Nanobody Design Against a Blastococcus YdhG-like Protein

The target is a YdhG-like domain-containing protein from Blastococcus.

Target sequence: MSGPEPFPDEAVRGYVDALTPDGRALFDRFSALVLAEHPEATMTWAYAMPTFVVGERRLHVGVWKHGLSLYGWDADRSGGFCDRYPTLCGDRGTLKLPHREMARIPDEHLRDLVRATFAA

Starting nanobody, numbered sequentially: EVQLVESGGGLVQPGGSLRLSCAASGRTISTYDTAWFRQAPGQEREFVAGIISDDDLILYADSVRGRFTNSRDNSKNTLYLQMNSLRAEDTAVYYCAADRGINFNYINQPSAYAYWGQGTLVTVSS

Backbone model:
Amino acid sequence: MSGPEPFPDEAVRGYVDALTPDGRALFDRFSALVLAEHPEATMTWAYAMPTFVVGERRLHVGVWKHGLSLYGWDADRSGGFCDRYPTLCGDRGTLKLPHREMARIPDEHLRDLVRATFAA
Amino acid sequence: EVQLVESGGGLVQPGGSLRLSCAASGRTISTYDTAWFRQAPGQEREFVAGIISDDDLILYADSVRGRFTNSRDNSKNTLYLQMNSLRAEDTAVYYCAADRGINFNYINQPSAYAYWGQGTLVTVSS
């Protein structure tokens, strides 16, 4: 059986369960892409948000009224994302992905971003 | 450039509450990334809570989540740390710290911050 185990952190479950349907859809989409690229990824709770862990790299995922935000991210690890979407990228270690932008970004580009984000 | 002065420390019983203030002068604190750190004797400084100016995102260390409330009053140029349900392990000198343009990856590191207050002592003792 290759099925995933349930998320072990009650805080993560509570956070996700409290999301609006639109926010939950963004979270589920991004999470599925992380796990597709990094099946070894685990999830924990840090800074009051769900946090993906791959090796020593951590990515905190916040779901806000306006969309998804990635914290602990590095623009040098964008996998071409910042070339494609330069107005979404900055130098503060965060990546903001509003609902409108997420709806227009193909999964393929997000997978490239995820792959680069967690590369050793 | 910015000067920070903490106040509000003191002696309190376990389960009690205390409110720390960090009064900023010289510069408008809302344009800074800010954090509270604490240091117990013989220990390294430990991140407690922060505010990221970009999103006004308020962050907490796991050890204080649900017990402490971090806030900023822009009209008074002052940061507040409301500490409830205090425990003996919360005993420390508490510092506020600030800098601009901090990359999120380093928000919990004391070395990311250029400006520090002098600290205020909180003692939680039965």

Every structure and every effect on binding here is a computer prediction, and none has been measured.

We first assess the L59->Y/N103->T mutant, and its predicted binding is far weaker than that of the starting nanobody, which remains our working design. Before the swaps, binder L59 rests on target Y47 and binder N103 on target R92. The mutant cannot be placed reliably, so we cannot tell which swap does the damage.

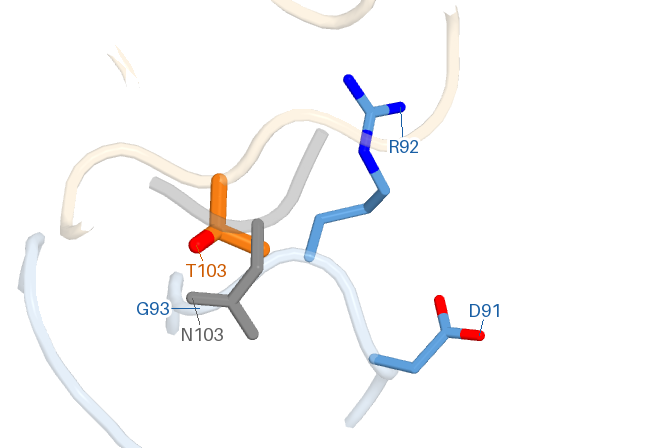
N103->T overlaid on the starting pose, with the old side chain gray, the new one orange, and target D91, R92 and G93 blue. These views use one predicted model apiece and draw its polar contacts as dashes; some don't hold up in repeat predictions, and the text doesn't count them.

For D55->G/N105->L, the prediction flags a large loss of affinity. Binder D55 forms a salt bridge with target K96, and binder N105 hydrogen-bonds to the backbone of target W73. Neither new residue can reproduce those side-chain bonds, which may be why no dependable pose emerges.

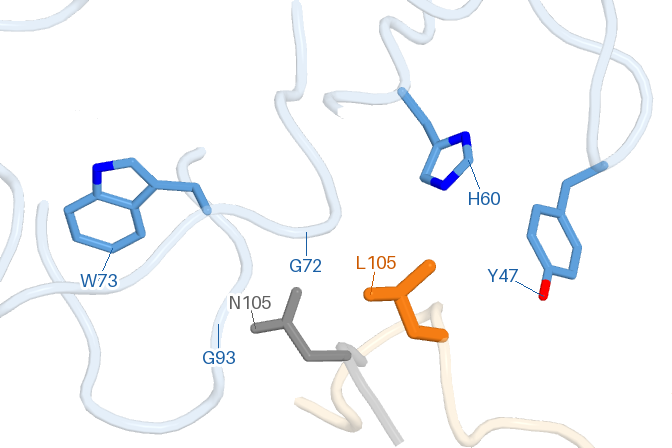
N105->L among target Y47, H60, G72, W73 and G93.

With L57->N/G101->A in place, the nanobody is predicted to outbind the working design, and both swaps are kept. Binder L57 lies against target M49, W64 and Y71. The asparagine still touches W64 and adds a hydrogen bond to Y71, whose hydroxyl suits a polar partner. Binder A101 leans on target R92, which glycine hardly reaches. Elsewhere, binder I52 settles on target Y71, while target Y47 gains packing from binder I107 and a backbone hydrogen bond with binder Y60. Either swap could account for the gain.

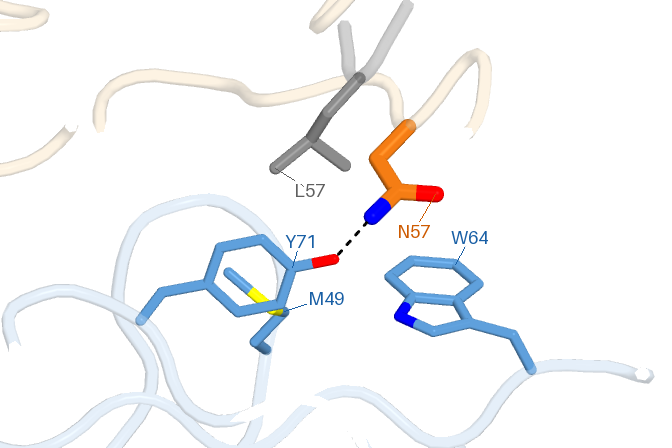
L57->N beside target M49, W64 and Y71.

The I58->T/N103->H/N108->D form is modelled to grip the target more tightly, and becomes the working design. Binder N103 touches target R92 and hydrogen-bonds to the backbone of target D91. Histidine spreads its ring over target R92 and G93 and bonds to the G93 backbone instead. Binder position 58 stays peripheral, and D108 preserves a hydrogen bond to target Y47. The broader histidine contact may help, but the surroundings also shift. Among other changes, binder D55 gains a hydrogen bond to target S69, binder D54 loses its salt bridge to target K96, and binder I52 and N57 give up their new contacts with target Y71.

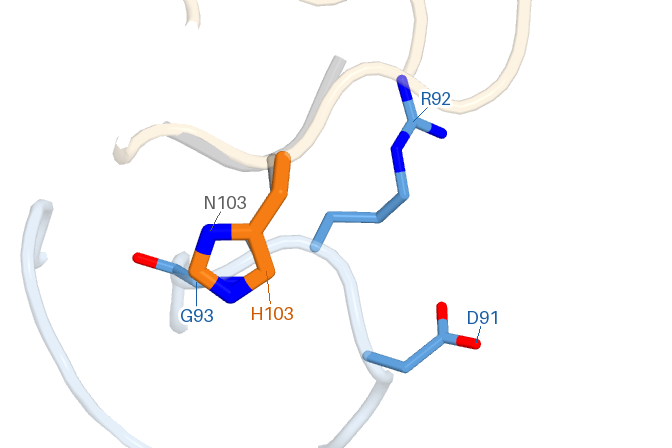
N103->H beside target D91, R92 and G93.

Predicted affinity for N57->G/A101->D is improved, and both swaps carry forward. Glycine gives up the packing of binder N57 on target W64, and binder position 101 only grazes target R92 before and after. The gains lie elsewhere: binder I52 returns to target Y71, and binder D54 forms a salt bridge with target R92, although binder L59 leaves Y71 and binder D62 and I107 lose contacts with target Y47. Perhaps glycine lets CDR2 settle differently, or extra negative charge suits the nearby arginine.

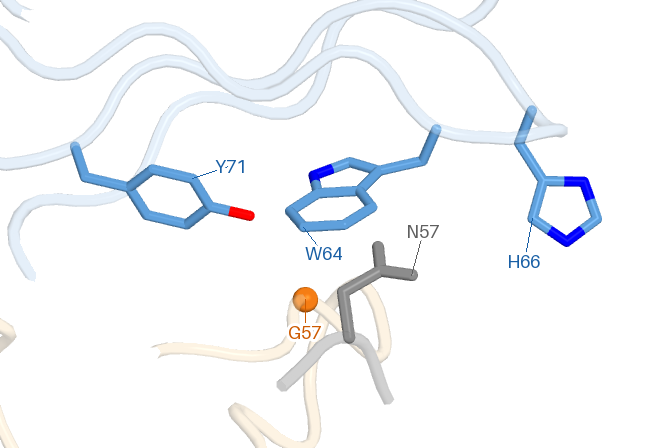
N57->G near target W64, H66 and Y71.

Computed against the working design, D55->G/H103->N comes out strongly negative for binding. Binder D55 hydrogen-bonds to target S69 and Y71 and lies against Y71 and K96, whereas glycine only skims K96. Binder N103 returns to the backbone of target D91 and abandons G93. Since asparagine serves in earlier working designs, the missing aspartate is the likelier cause.

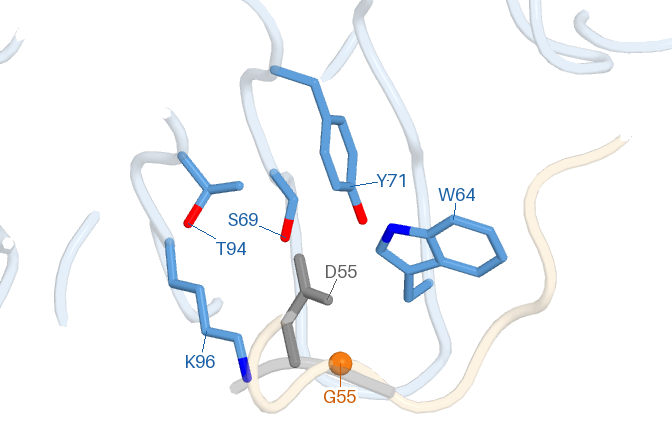
D55->G among target W64, S69, Y71, T94 and K96.

Next we assess D55->W/F104->Y, whose predicted binding is much weaker than the working design's. Binder F104 nests among target Y47, H60, Y71, G72 and G93, where an added hydroxyl may not fit. Tryptophan replaces the hydrogen-bonding carboxylate of binder D55 with a bulky ring. Both are plausible culprits, but there is no trustworthy pose to check.

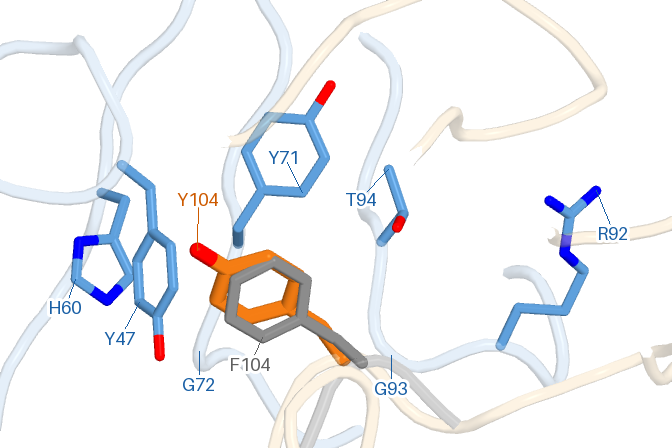
F104->Y amid target Y47, H60, Y71, G72, R92 and G93.

The forecast for D55->E/L59->V/I102->M is a steep drop in affinity. Binder V59 still touches target Y47, and binder M102 keeps the backbone hydrogen bond to target R92. Binder E55, however, loses the aspartate's bonds to target S69 and Y71, and the link from binder D54 to R92 also breaks. Glutamate has the same charge with one more carbon, which suggests that reach matters here.

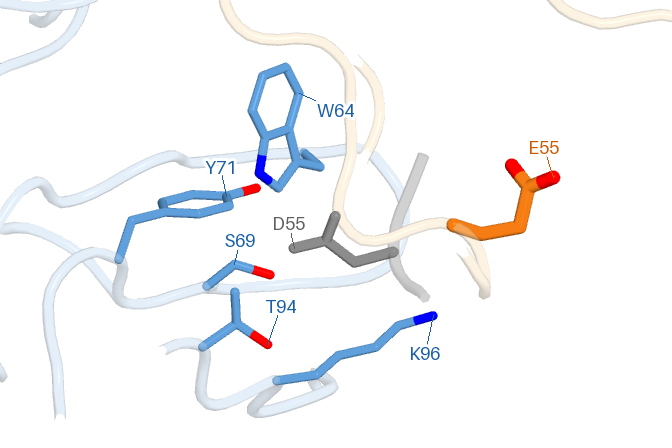
D55->E near target S69, Y71 and K96.

With D54->Y/F104->P/D108->N in place, the nanobody is expected to fall far short of the working design. It sits in a different pose, with binder Y54 moving from target R92 to target W64 and K65. Binder P104 also lands on W64, and binder N108 has no lasting partner. Removing a salt bridge and a well-enclosed aromatic ring together probably leaves too little to hold the original arrangement.

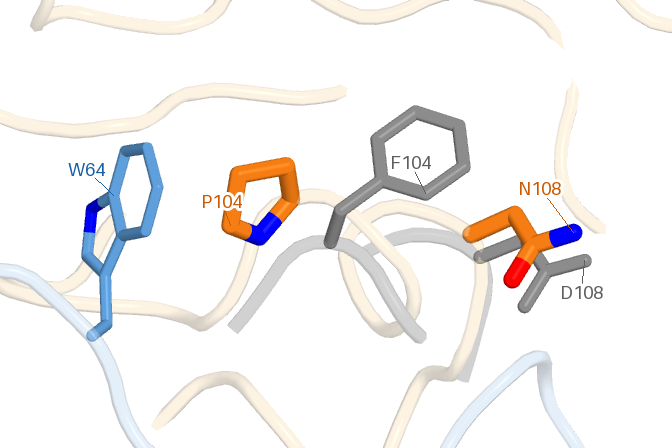
F104->P/D108->N with target W64, the old binder overlaid on the mutant's pose.

The T58->R/D108->N form is predicted to grip about as tightly as the working design, which stays unchanged. Binder position 58 only brushes the target with either side chain. Binder N108 keeps the hydrogen bond to target Y47 and adds some packing, so this contact seems not to need a negative charge.

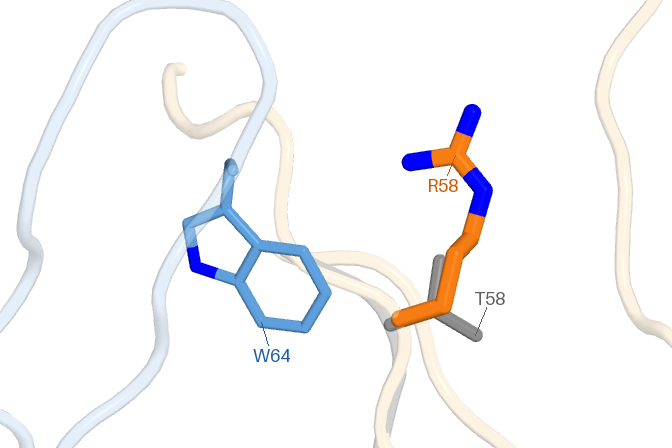
T58->R near target W64.

Modelled affinity for D54->N/D101->G/D108->N is badly compromised. Neutral N54 on the binder cannot form the salt bridge with target R92 and lies on target W64 instead. Binder I102 loses its backbone bond to R92, and binder N108 drifts from target Y47. Because D108->N is tolerated in the previous mutant, suspicion falls on the two charges removed near R92.

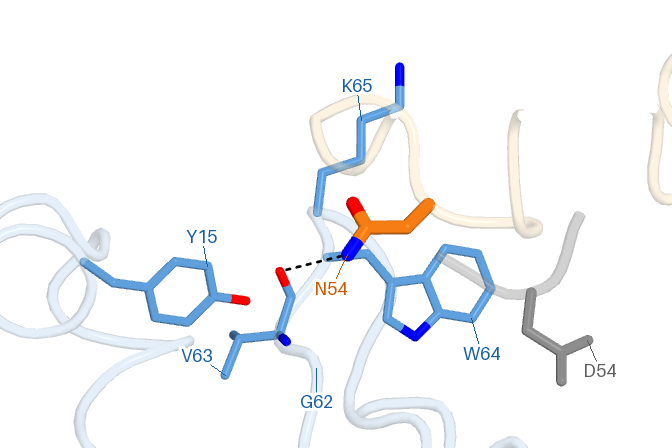
D54->N near target V63, W64 and K65, the old binder overlaid on the mutant's pose.

Set against the working design, D55->G/T58->I/D108->E is computed to be very unfavorable for binding. No reliable placement results. Isoleucine is the original residue at binder position 58, so likelier causes are the loss of binder D55's hydrogen bonds or the longer acid facing target Y47.

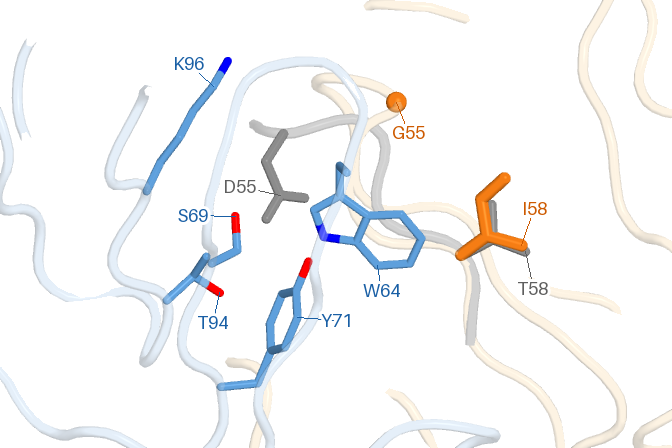
D55->G/T58->I overlaid on the working pose, near target W64, S69, Y71 and K96.

For the I52->H/D108->G mutant, binding is predicted to be far weaker than the working design's. Binder I52 offers target Y71 a hydrophobic surface that polar histidine may mimic poorly, and glycine deletes the side chain that bonds to target Y47. The mutant's own contacts are too uncertain to read.

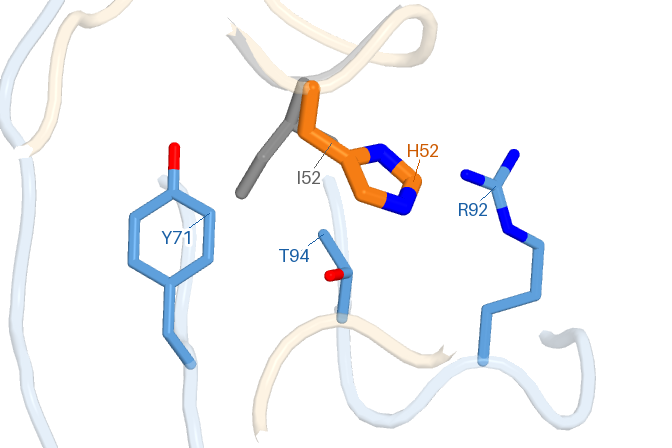
I52->H overlaid on the working pose, near target Y71, R92 and T94.

For D55->G/I102->P/H103->N, the calculation signals a major loss of affinity. The first and last swaps repeat an unfavorable pair. Proline also constrains the backbone and lacks an amide hydrogen, which could disturb the bond from binder position 102 to target R92, though no convincing pose is available to confirm this.

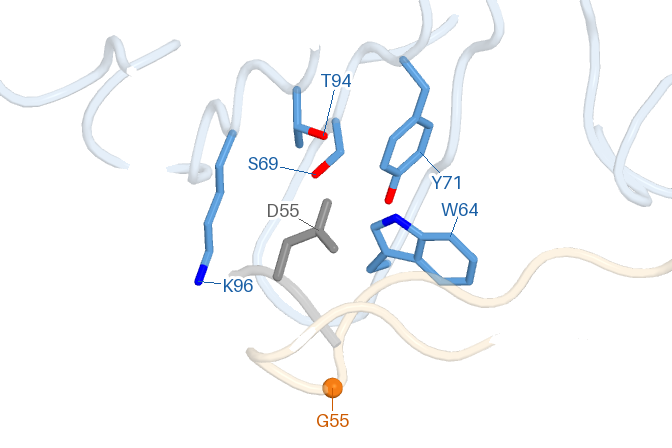
D55->G overlaid on the working pose, near target S69, Y71 and K96.

With I52->T/T58->V in place, the nanobody is predicted to trail the working design by a wide margin. Its position on the target is unresolved. Binder position 58 accommodates isoleucine, threonine and arginine in other designs, so the smaller, more polar residue facing target Y71 from binder position 52 is the stronger suspect.

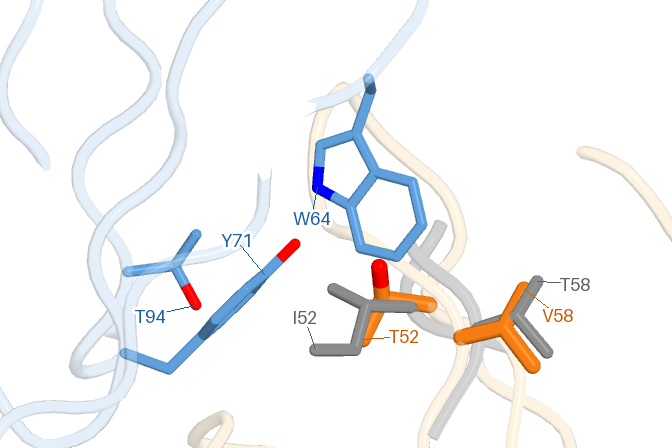
I52->T/T58->V overlaid on the working pose, near target W64, Y71 and T94.

The I52->V/H103->D form is modelled to hold the target far less tightly. Valine, one carbon smaller, scarcely reaches target Y71. Binder D103 loses the histidine's hold on target R92 and G93, and may be repelled by target D91. R92 also loses its salt bridge with binder D33 and its bond to the backbone of binder I102. Adding an acid near this arginine evidently does not guarantee a gain.

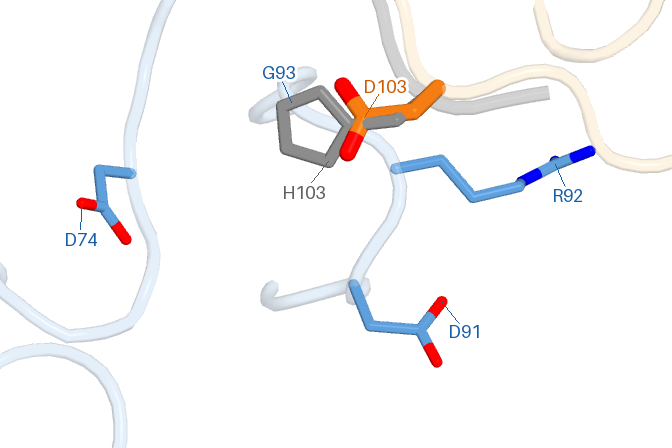
H103->D beside target D74, D91, R92 and G93.

Expected affinity for I52->V/G57->V is sharply reduced. Binder V57 gains packing on target W64 and Y71, but binder V52 has no stable contact, and the hydrogen bonds from binder D55 to target S69 and from binder I102 to target R92 disappear. Filling the space at 57 may displace more useful contacts, although trimming I52 could also explain the result.

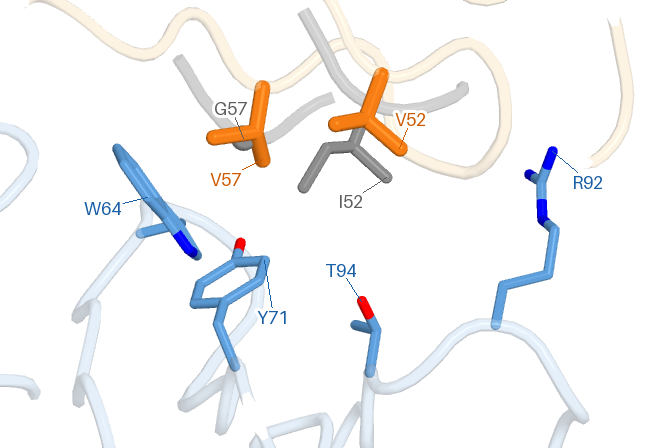
I52->V/G57->V near target W64, Y71, R92 and T94.

Compared with the working design, S53->G/F104->P is computed to be heavily negative for binding. Binder S53 makes only glancing contact with target R92, whereas binder F104 supplies extensive ring packing and a backbone hydrogen bond to R92. Proline is therefore the likelier cause, though the mutant finds no clear pose.

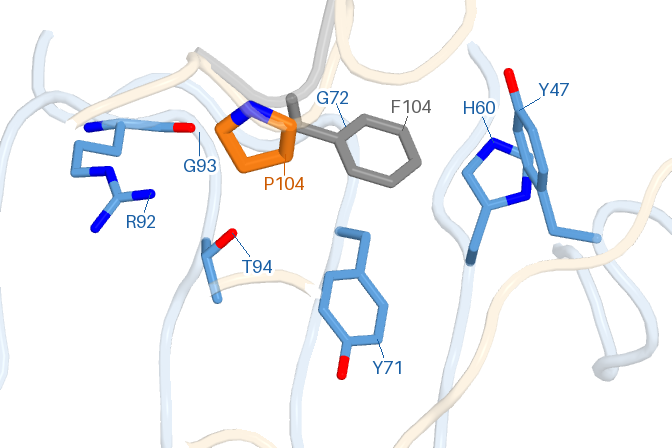
F104->P overlaid on the working pose, amid target Y47, H60, Y71, G72, R92 and G93.

The best design overall is thus the one reached with N57->G/A101->D. It differs from the start by L57->G/I58->T/G101->D/N103->H/N108->D, and is predicted to bind far better, through a confidently modelled interface.

Final sequence: EVQLVESGGGLVQPGGSLRLSCAASGRTISTYDTAWFRQAPGQEREFVAGIISDDDGTLYADSVRGRFTNSRDNSKNTLYLQMNSLRAEDTAVYYCAADRDIHFNYIDQPSAYAYWGQGTLVTVSS

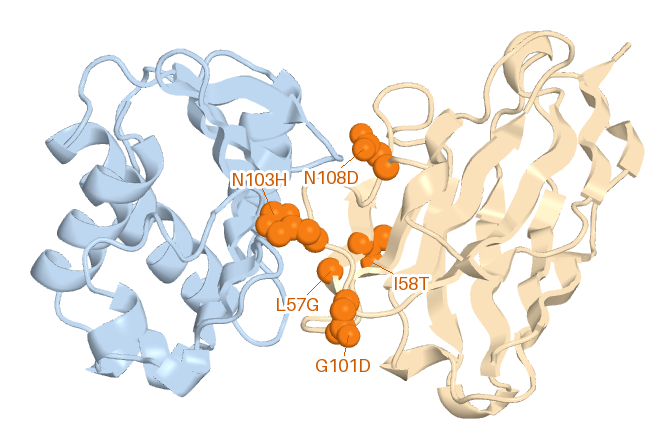
The whole final complex, with the target pale blue, the binder pale orange, and side chains that differ from the start as orange spheres.

Against this target, the predictions favor a CDR3 with phenylalanine at 104, seated among target Y47, H60, Y71, G72 and G93, and histidine at 103, covering target R92 and G93. That arginine is further held by binder D33, D54 and the backbone of I102. In CDR2 they favor a short acid at 55, reaching target S69, Y71 and K96, isoleucine at 52 against target Y71, and glycine at 57. Target Y47 takes packing from binder F47 and L59, a backbone bond from binder Y60, and a hydrogen bond from aspartate or asparagine at binder position 108. Binder position 58 appears more permissive.

Since every mutant combines swaps, these preferences are inferences. With that caution, the predictions argue against removing or enlarging the side chain of binder D55, neutralizing D54, making I52 smaller or more polar, placing an acid at 103, or replacing F104 with proline or tyrosine.